The target is probable DNA replication complex GINS protein PSF1 from Dictyostelium discoideum: MFTKTAIELIKELRGTDSIPHYNDTSIKATIDEMIALYEDLIKTITEHKEQKKEPFYLQHAITFHNSINRDKRCILAYLNERLNRIKEYRWSSGQSLLPDQLKERLSQNEIQFFSEYDKILTEYNSKVGLDLTIDPQPPKELYIEVRVIKELGEVVLNSGCTVNLNLNTTHFLKRSDITNLVKNGSLEHII

The starting antibody Fv, with each chain numbered sequentially: VH: QVQLVQSGAEVKKPGASVKVSCKAFGYTFTGYYLHWVRQAPGQGLEWVGWIYPNSGGTNYAQKFQGRVTMTRDTSISTAYMELSRLRSDDTAVYYCARLGDSYRSTGFYFDYWGQGTMVTVSS VL: DIQMTQSPSSVSASVGDRVTIACRASQSISNYLNWYQQRPGKAPQLLIYAASSLQSGVPSRFSGSGSGTDFTLTINSLQPEDFATYYCQQYYSTPYTFGGGTKLEIK

Nothing here is measured: all structures and effects on binding are computed predictions.

Q: What follows from heavy D to Y at position 101 and S to Y at 102, with light Y to F at 32 and T to N at 94?

A: Predicted affinity is far lower, and the start remains the running best. The original residues hydrogen-bond to target S18, D17, Y89 and D100 respectively, and heavy D101 forms a salt bridge with target R105. Disrupting these polar links may be responsible, but the mutant cannot be placed reliably.

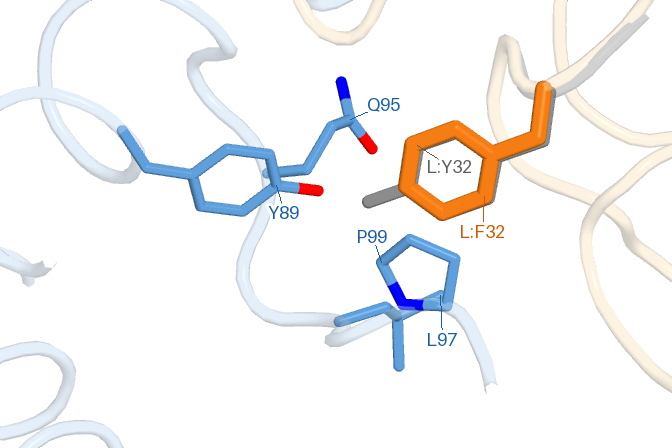
Light Y to F at position 32 is overlaid near target Y89, Q95, L97 and P99, with the old side chain gray, the new orange and the target blue. Dashes in these pictures mark polar contacts in a single prediction; the text goes by what most predictions agree on, which may be fewer bonds.

Q: What about heavy L to M at position 34, N to K at 59 and T to S at 106, with light S to D at 28?

A: The set is predicted to boost binding and becomes the running best. Heavy K59, longer than asparagine and positively charged, gains a salt bridge with target E104, a plausible contributor. Heavy S106 keeps threonine's packing against target Y89, S92 and S93, while the other mutated positions make no lasting contact.

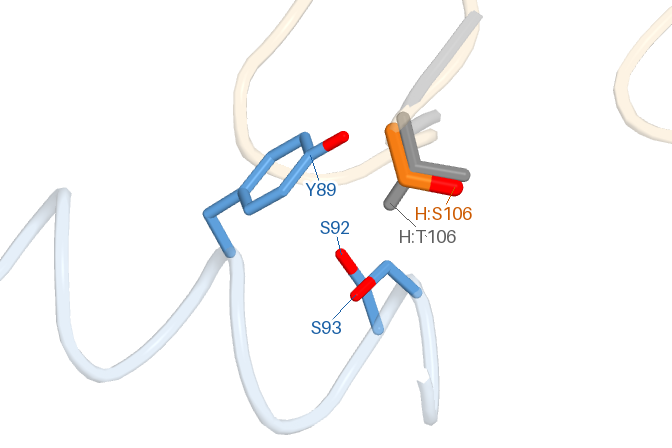
Heavy T to S at position 106 is shown with target Y89, S92 and S93.

Q: How do light D to S at position 28 and S to F at 53 fare?

A: Predicted affinity is essentially unchanged, so neither is kept. Light F53 gains hydrophobic packing on target C161, V163 and L173, but lost packing on target S92, Q95 and L97 may offset it.

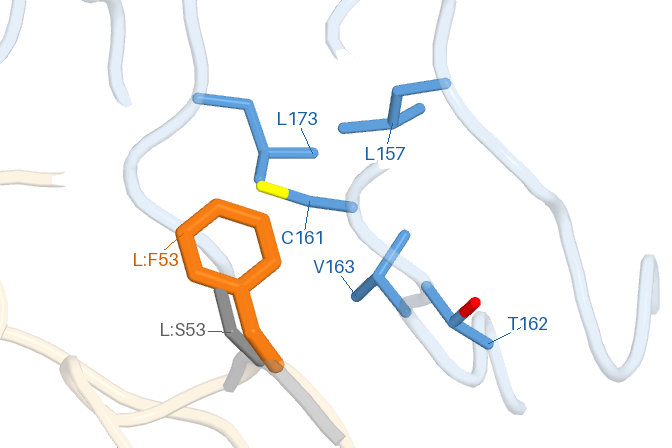
Light S to F at position 53 is overlaid near target C161, V163 and L173.

Q: And light D to S at position 28 with Q to E at 55?

A: Predicted binding holds level, and the running best stays. Neither position steadily contacts the target, before or after.

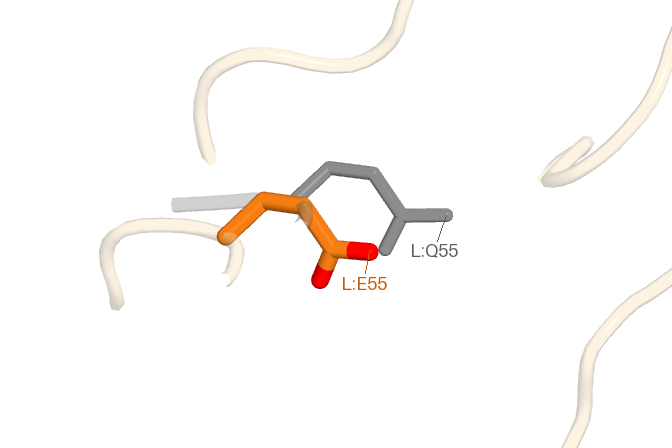
Light Q to E at position 55 appears with no target residue nearby.

Q: What does heavy Y to S at position 103 do alone?

A: It leaves predicted affinity about the same and is not kept. Most of tyrosine's packing disappears, but serine retains backbone hydrogen bonds to target D17 and S92 and adds bonds to E88 and Y89. The ring therefore seems replaceable.

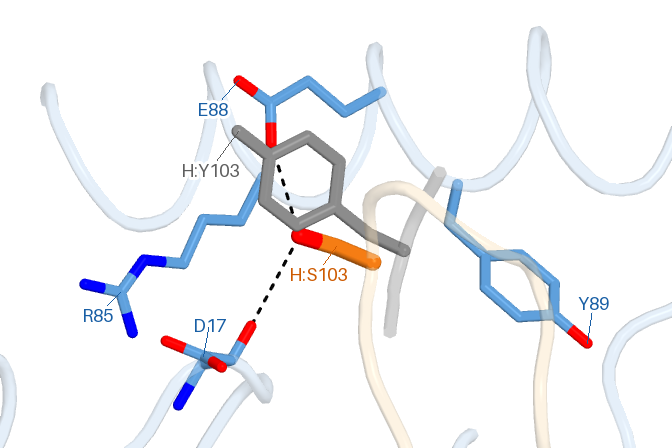
Heavy Y to S at position 103 is overlaid among target D17, R85, E88 and Y89.

Q: What comes of light D to S at position 28 and Y to W at 32?

A: Modelled binding is similar, and neither is adopted. Tryptophan loses tyrosine's hydrogen bonds to target Y89 and the L97 backbone, but still covers Q95, L97 and P99 and reaches L98. Its broader ring may compensate.

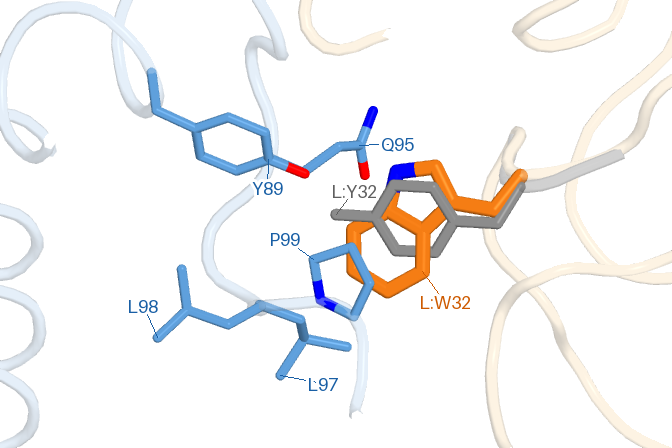
Light Y to W at position 32 is overlaid near target Y89, Q95 and L97 to P99.

Q: What if heavy S to N at position 102 accompanies light D to S at 28?

A: Predicted affinity is higher, and both carry forward. Heavy N102 gives up serine's hydrogen bonds to target D17, and neither new residue has a stable contact. Elsewhere, heavy Y33 gains bonds to target H21 and E104, and heavy W50 to E104, while heavy K59 loses its salt bridge. The benefit may thus be indirect.

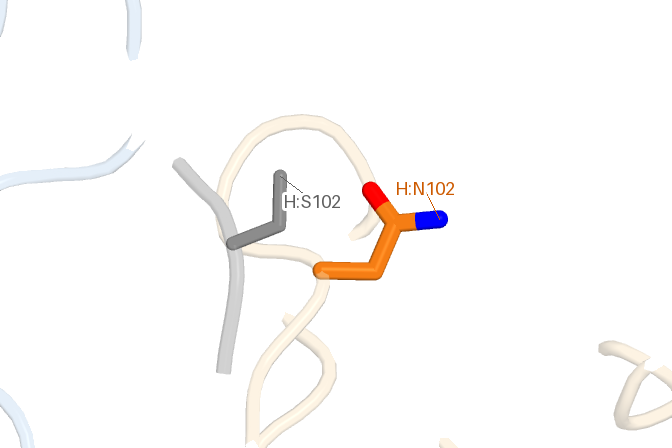
Heavy S to N at position 102 is overlaid with no target residue nearby.

Q: How does heavy N to S at position 102 fare with light S to D at 30?

A: The pair is predicted to diminish binding and is dropped. Heavy S102 regains target D17, but the new bonds from heavy Y33 and W50 vanish. Light D30 rests against target Q95 without serine's hydrogen bond, perhaps leaving its charge poorly satisfied.

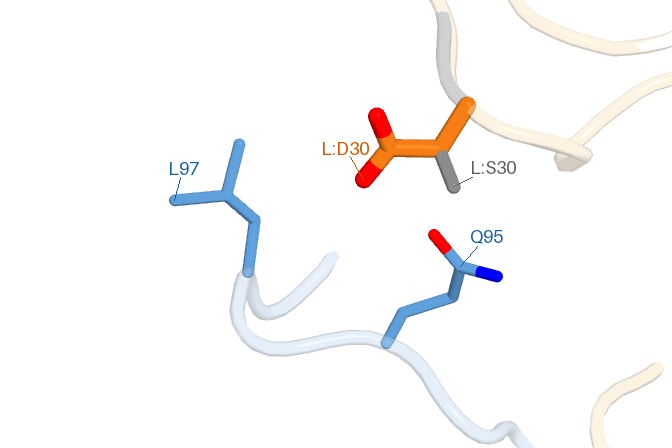
Light S to D at position 30 is overlaid beside target Q95 and L97.

Q: What about heavy N to H at position 102 alone?

A: Predicted affinity is lower, so asparagine stays. Histidine adds packing against target D17, yet the same heavy Y33 and W50 bonds are lost, which may outweigh it.

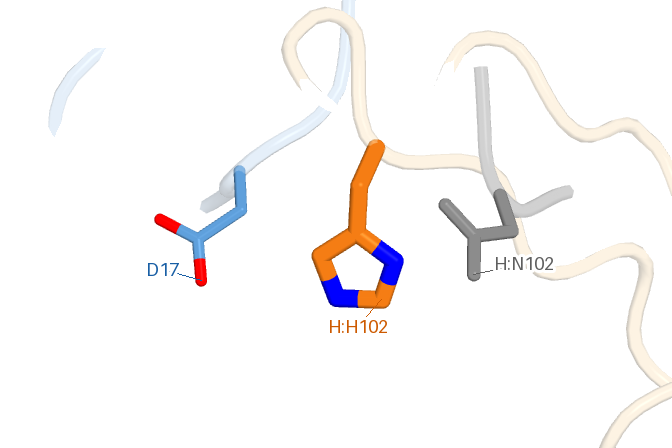
Heavy N to H at position 102 is shown beside target D17.

Q: And heavy N to T at position 102?

A: This too is predicted to diminish binding and is discarded. Threonine touches target D17 and bonds to its backbone, again apparently at the expense of the bonds to target H21 and E104.

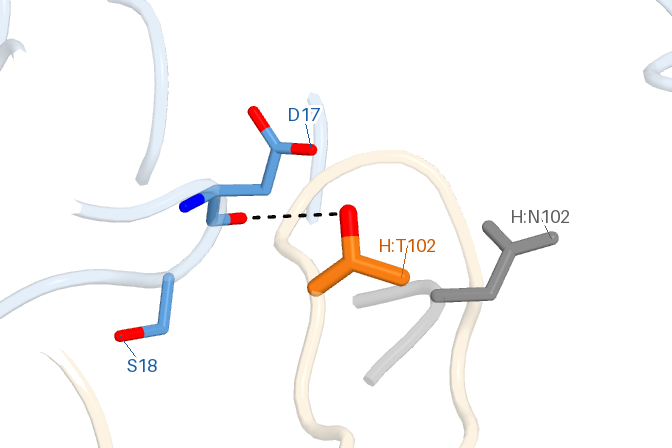
Heavy N to T at position 102 is overlaid near target D17 and S18.

Q: What happens with heavy N to S at position 102 and F to M at 108?

A: Predicted affinity hardly moves, and the running best stands. Heavy S102 only grazes target D17 and S18. Phenylalanine packs against target Y89, P99, Q101, L102 and R105, a patch that methionine merely brushes. The contacts do not explain this tolerance.

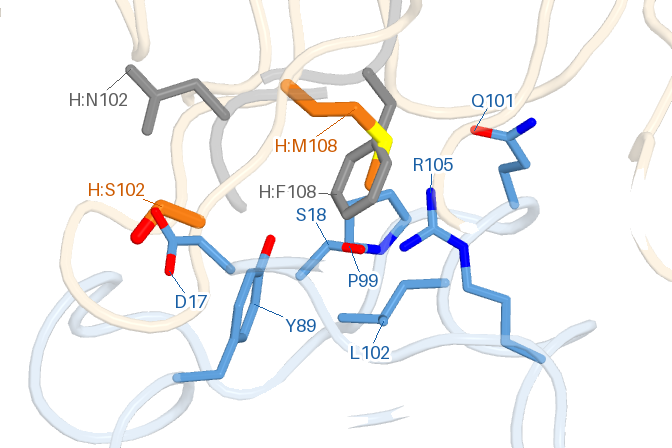
Heavy F to M at position 108 and N to S at 102 appear with target D17, S18, P99, Q101 and R105.

Q: How does heavy N to S at position 102 fare with light S to G at 30?

A: Predicted affinity is slightly higher, making this the running best. The antibody shifts, heavy S102 bonds to target D17 again, and heavy K59 recovers its salt bridge. Light G30 loses serine's bond to target Q95. The earlier design with light D30 differs only here, so glycine is favored over aspartate, perhaps for being small and uncharged.

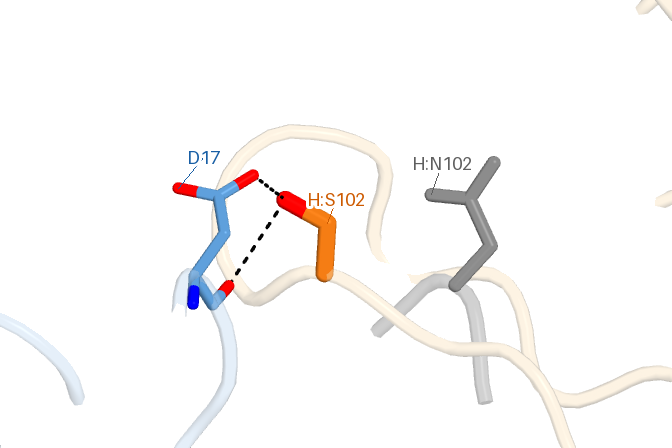
Heavy N to S at position 102 is shown beside target D17.

Q: What does light Y to V at position 32 do?

A: It is predicted to diminish binding, so tyrosine stays. Valine scarcely reaches target Q95, L97 and P99 and loses the bond to the L97 backbone. Since the design with tryptophan holds level, this patch probably needs a large ring.

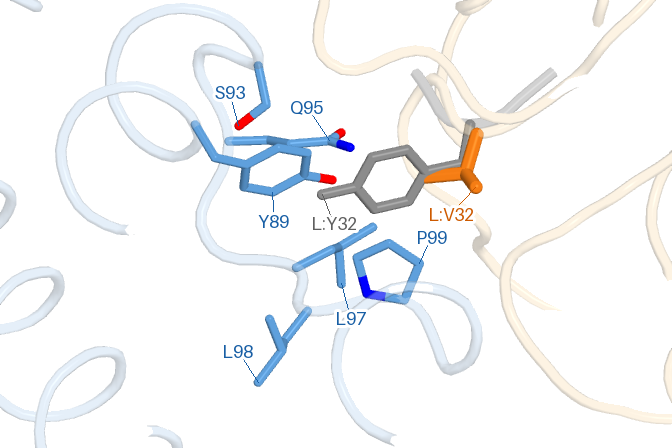
Light Y to V at position 32 is shown with target Y89, Q95, L97 and P99.

Q: What about light S to D at position 28, G to S at 30 and N to K at 31?

A: Predicted affinity is lower, and none is kept. Light D28 makes no lasting contact, and light S30 regains its bond to target Q95. Light K31 still bonds to target S93 but loses the bond from its own backbone to Q95. No single mutation can be blamed.

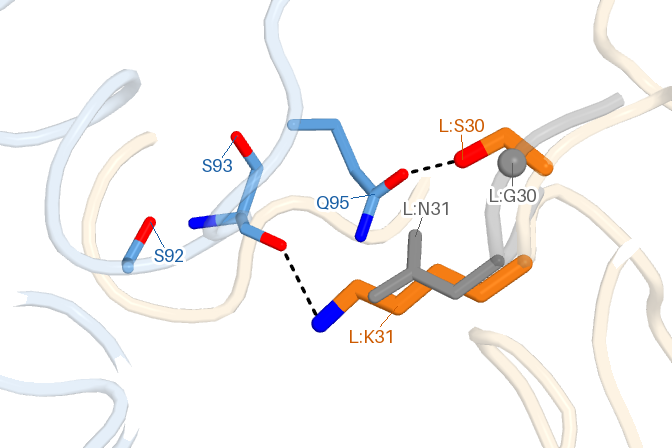
Light N to K at position 31 and G to S at 30 appear with target S92, S93 and Q95.

Q: What follows from heavy L to Q at position 99 and G to V at 100, with light T to Y at 94?

A: Together they are predicted to boost binding, and all carry forward. The antibody shifts, and the amide of heavy Q99 hydrogen-bonds to target Q101, which leucine only packs against. Light Y94 keeps its backbone bond to target D100, trading threonine's side-chain bond for packing along D100, Q101 and E104 and a bond to E104. Heavy V100 makes no stable contact. Better pairing with this polar helix is a likely reason.

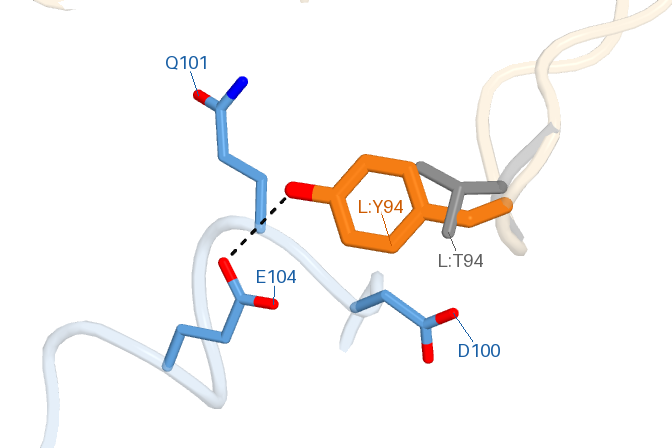
Light T to Y at position 94 is overlaid beside target D100, Q101 and E104.

Q: How about heavy V to A at position 100, with light G to S at 30 and A to Y at 50?

A: Predicted affinity is lower, leaving the running best in place. Light Y50 gains bonds to target S93 and Q95, light S30 rests on Q95, and heavy A100 stays out of steady contact. However, light N31 loses its bond to target S93 and heavy Y33 its bond to target H21, so new contacts may be displacing useful ones.

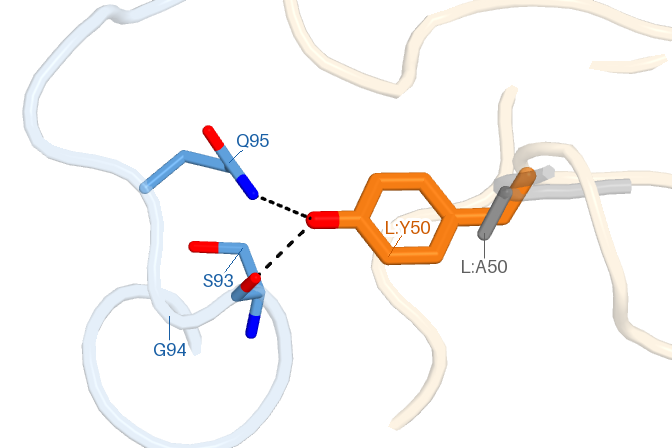
Light A to Y at position 50 is shown with target S93, G94 and Q95.

Q: What comes of heavy S to N at position 105 and S to A at 106, with light Y to W at 96?

A: Computed binding is about equal, and none is adopted. Heavy N105 and light W96 remain marginal contacts, at target S92 and Q101 respectively. Heavy A106 still packs against target Y89 and S93, suggesting that a hydroxyl is optional there.

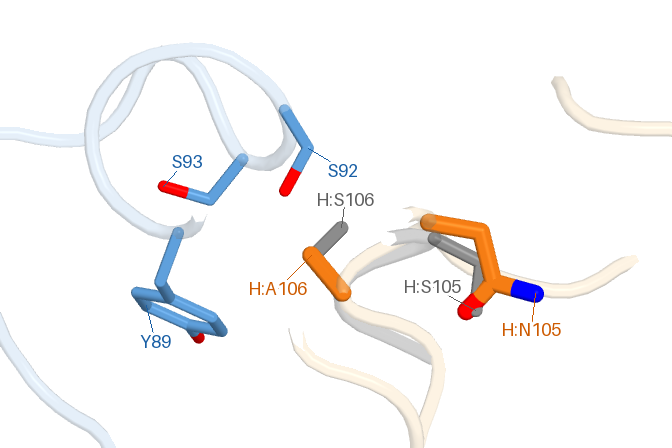
Heavy S to A at position 106 and S to N at 105 appear with target Y89, S92 and S93.

Q: What happens with heavy Y to D at position 33 and R to Y at 104, with light Y to V at 92?

A: The combination is predicted to diminish binding and is dropped. Heavy D33 exchanges a bond to target H21 for a bond to Q101 and a salt bridge with R105. Heavy Y104 replaces arginine's salt bridge to target D17 with a hydrogen bond and packing. Light V92 keeps its backbone bond to target D100 but loses packing on L97, L98 and P99. Any of these losses could matter.

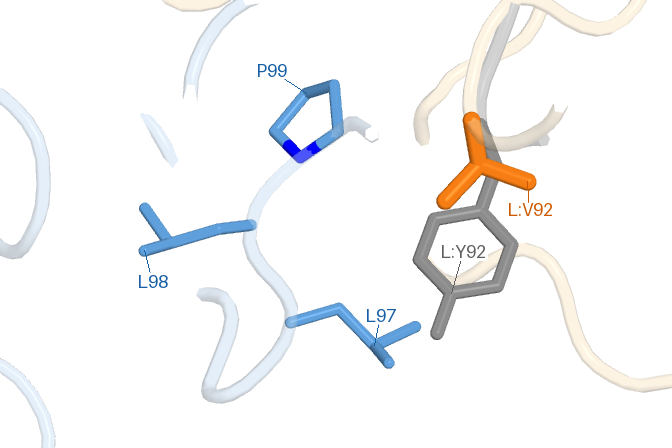
Light Y to V at position 92 is shown with target L97, L98 and P99.

The best design overall, with far higher predicted affinity than the start, is: VH: QVQLVQSGAEVKKPGASVKVSCKAFGYTFTGYYMHWVRQAPGQGLEWVGWIYPNSGGTKYAQKFQGRVTMTRDTSISTAYMELSRLRSDDTAVYYCARQVDSYRSSGFYFDYWGQGTMVTVSS VL: DIQMTQSPSSVSASVGDRVTIACRASQSIGNYLNWYQQRPGKAPQLLIYAASSLQSGVPSRFSGSGSGTDFTLTINSLQPEDFATYYCQQYYSYPYTFGGGTKLEIK

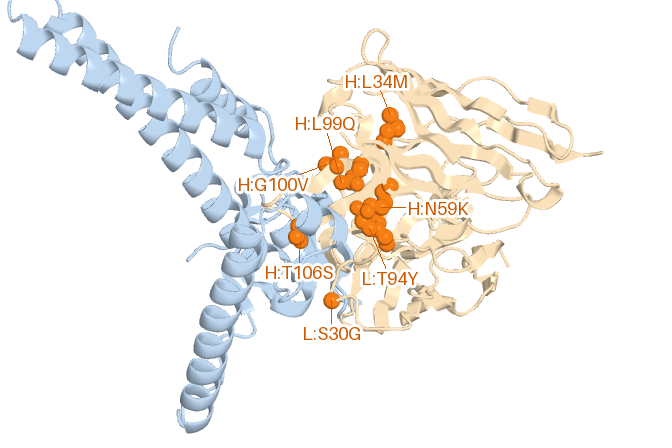
The whole complex shows the target in pale blue, the antibody in pale orange and side chains that differ from the start as orange spheres.

This design gains heavy M34, K59, Q99, V100 and S106, and light G30 and Y94. Its interface is confidently predicted, though the mutations arrive in groups and their individual shares are uncertain.

The predictions favor polar partners for the target helix from D100 to R105: heavy K59 and D101 supply opposite charges to target E104 and R105, while heavy Q99 and light S93 and Y94 supply hydrogen bonds. They favor large rings at light 32, and probably light 92, over target L97 to P99. Heavy Y33 bonds to target H21, and heavy R104 and the backbone of heavy 103 hold target D17. Small residues suit heavy 106 and light 30.

The predictions discourage valine at light 32, aspartate at light 30, histidine or threonine in place of asparagine at heavy 102, and replacing several polar anchors at once. An added contact is best judged alongside whatever the rest of the interface loses.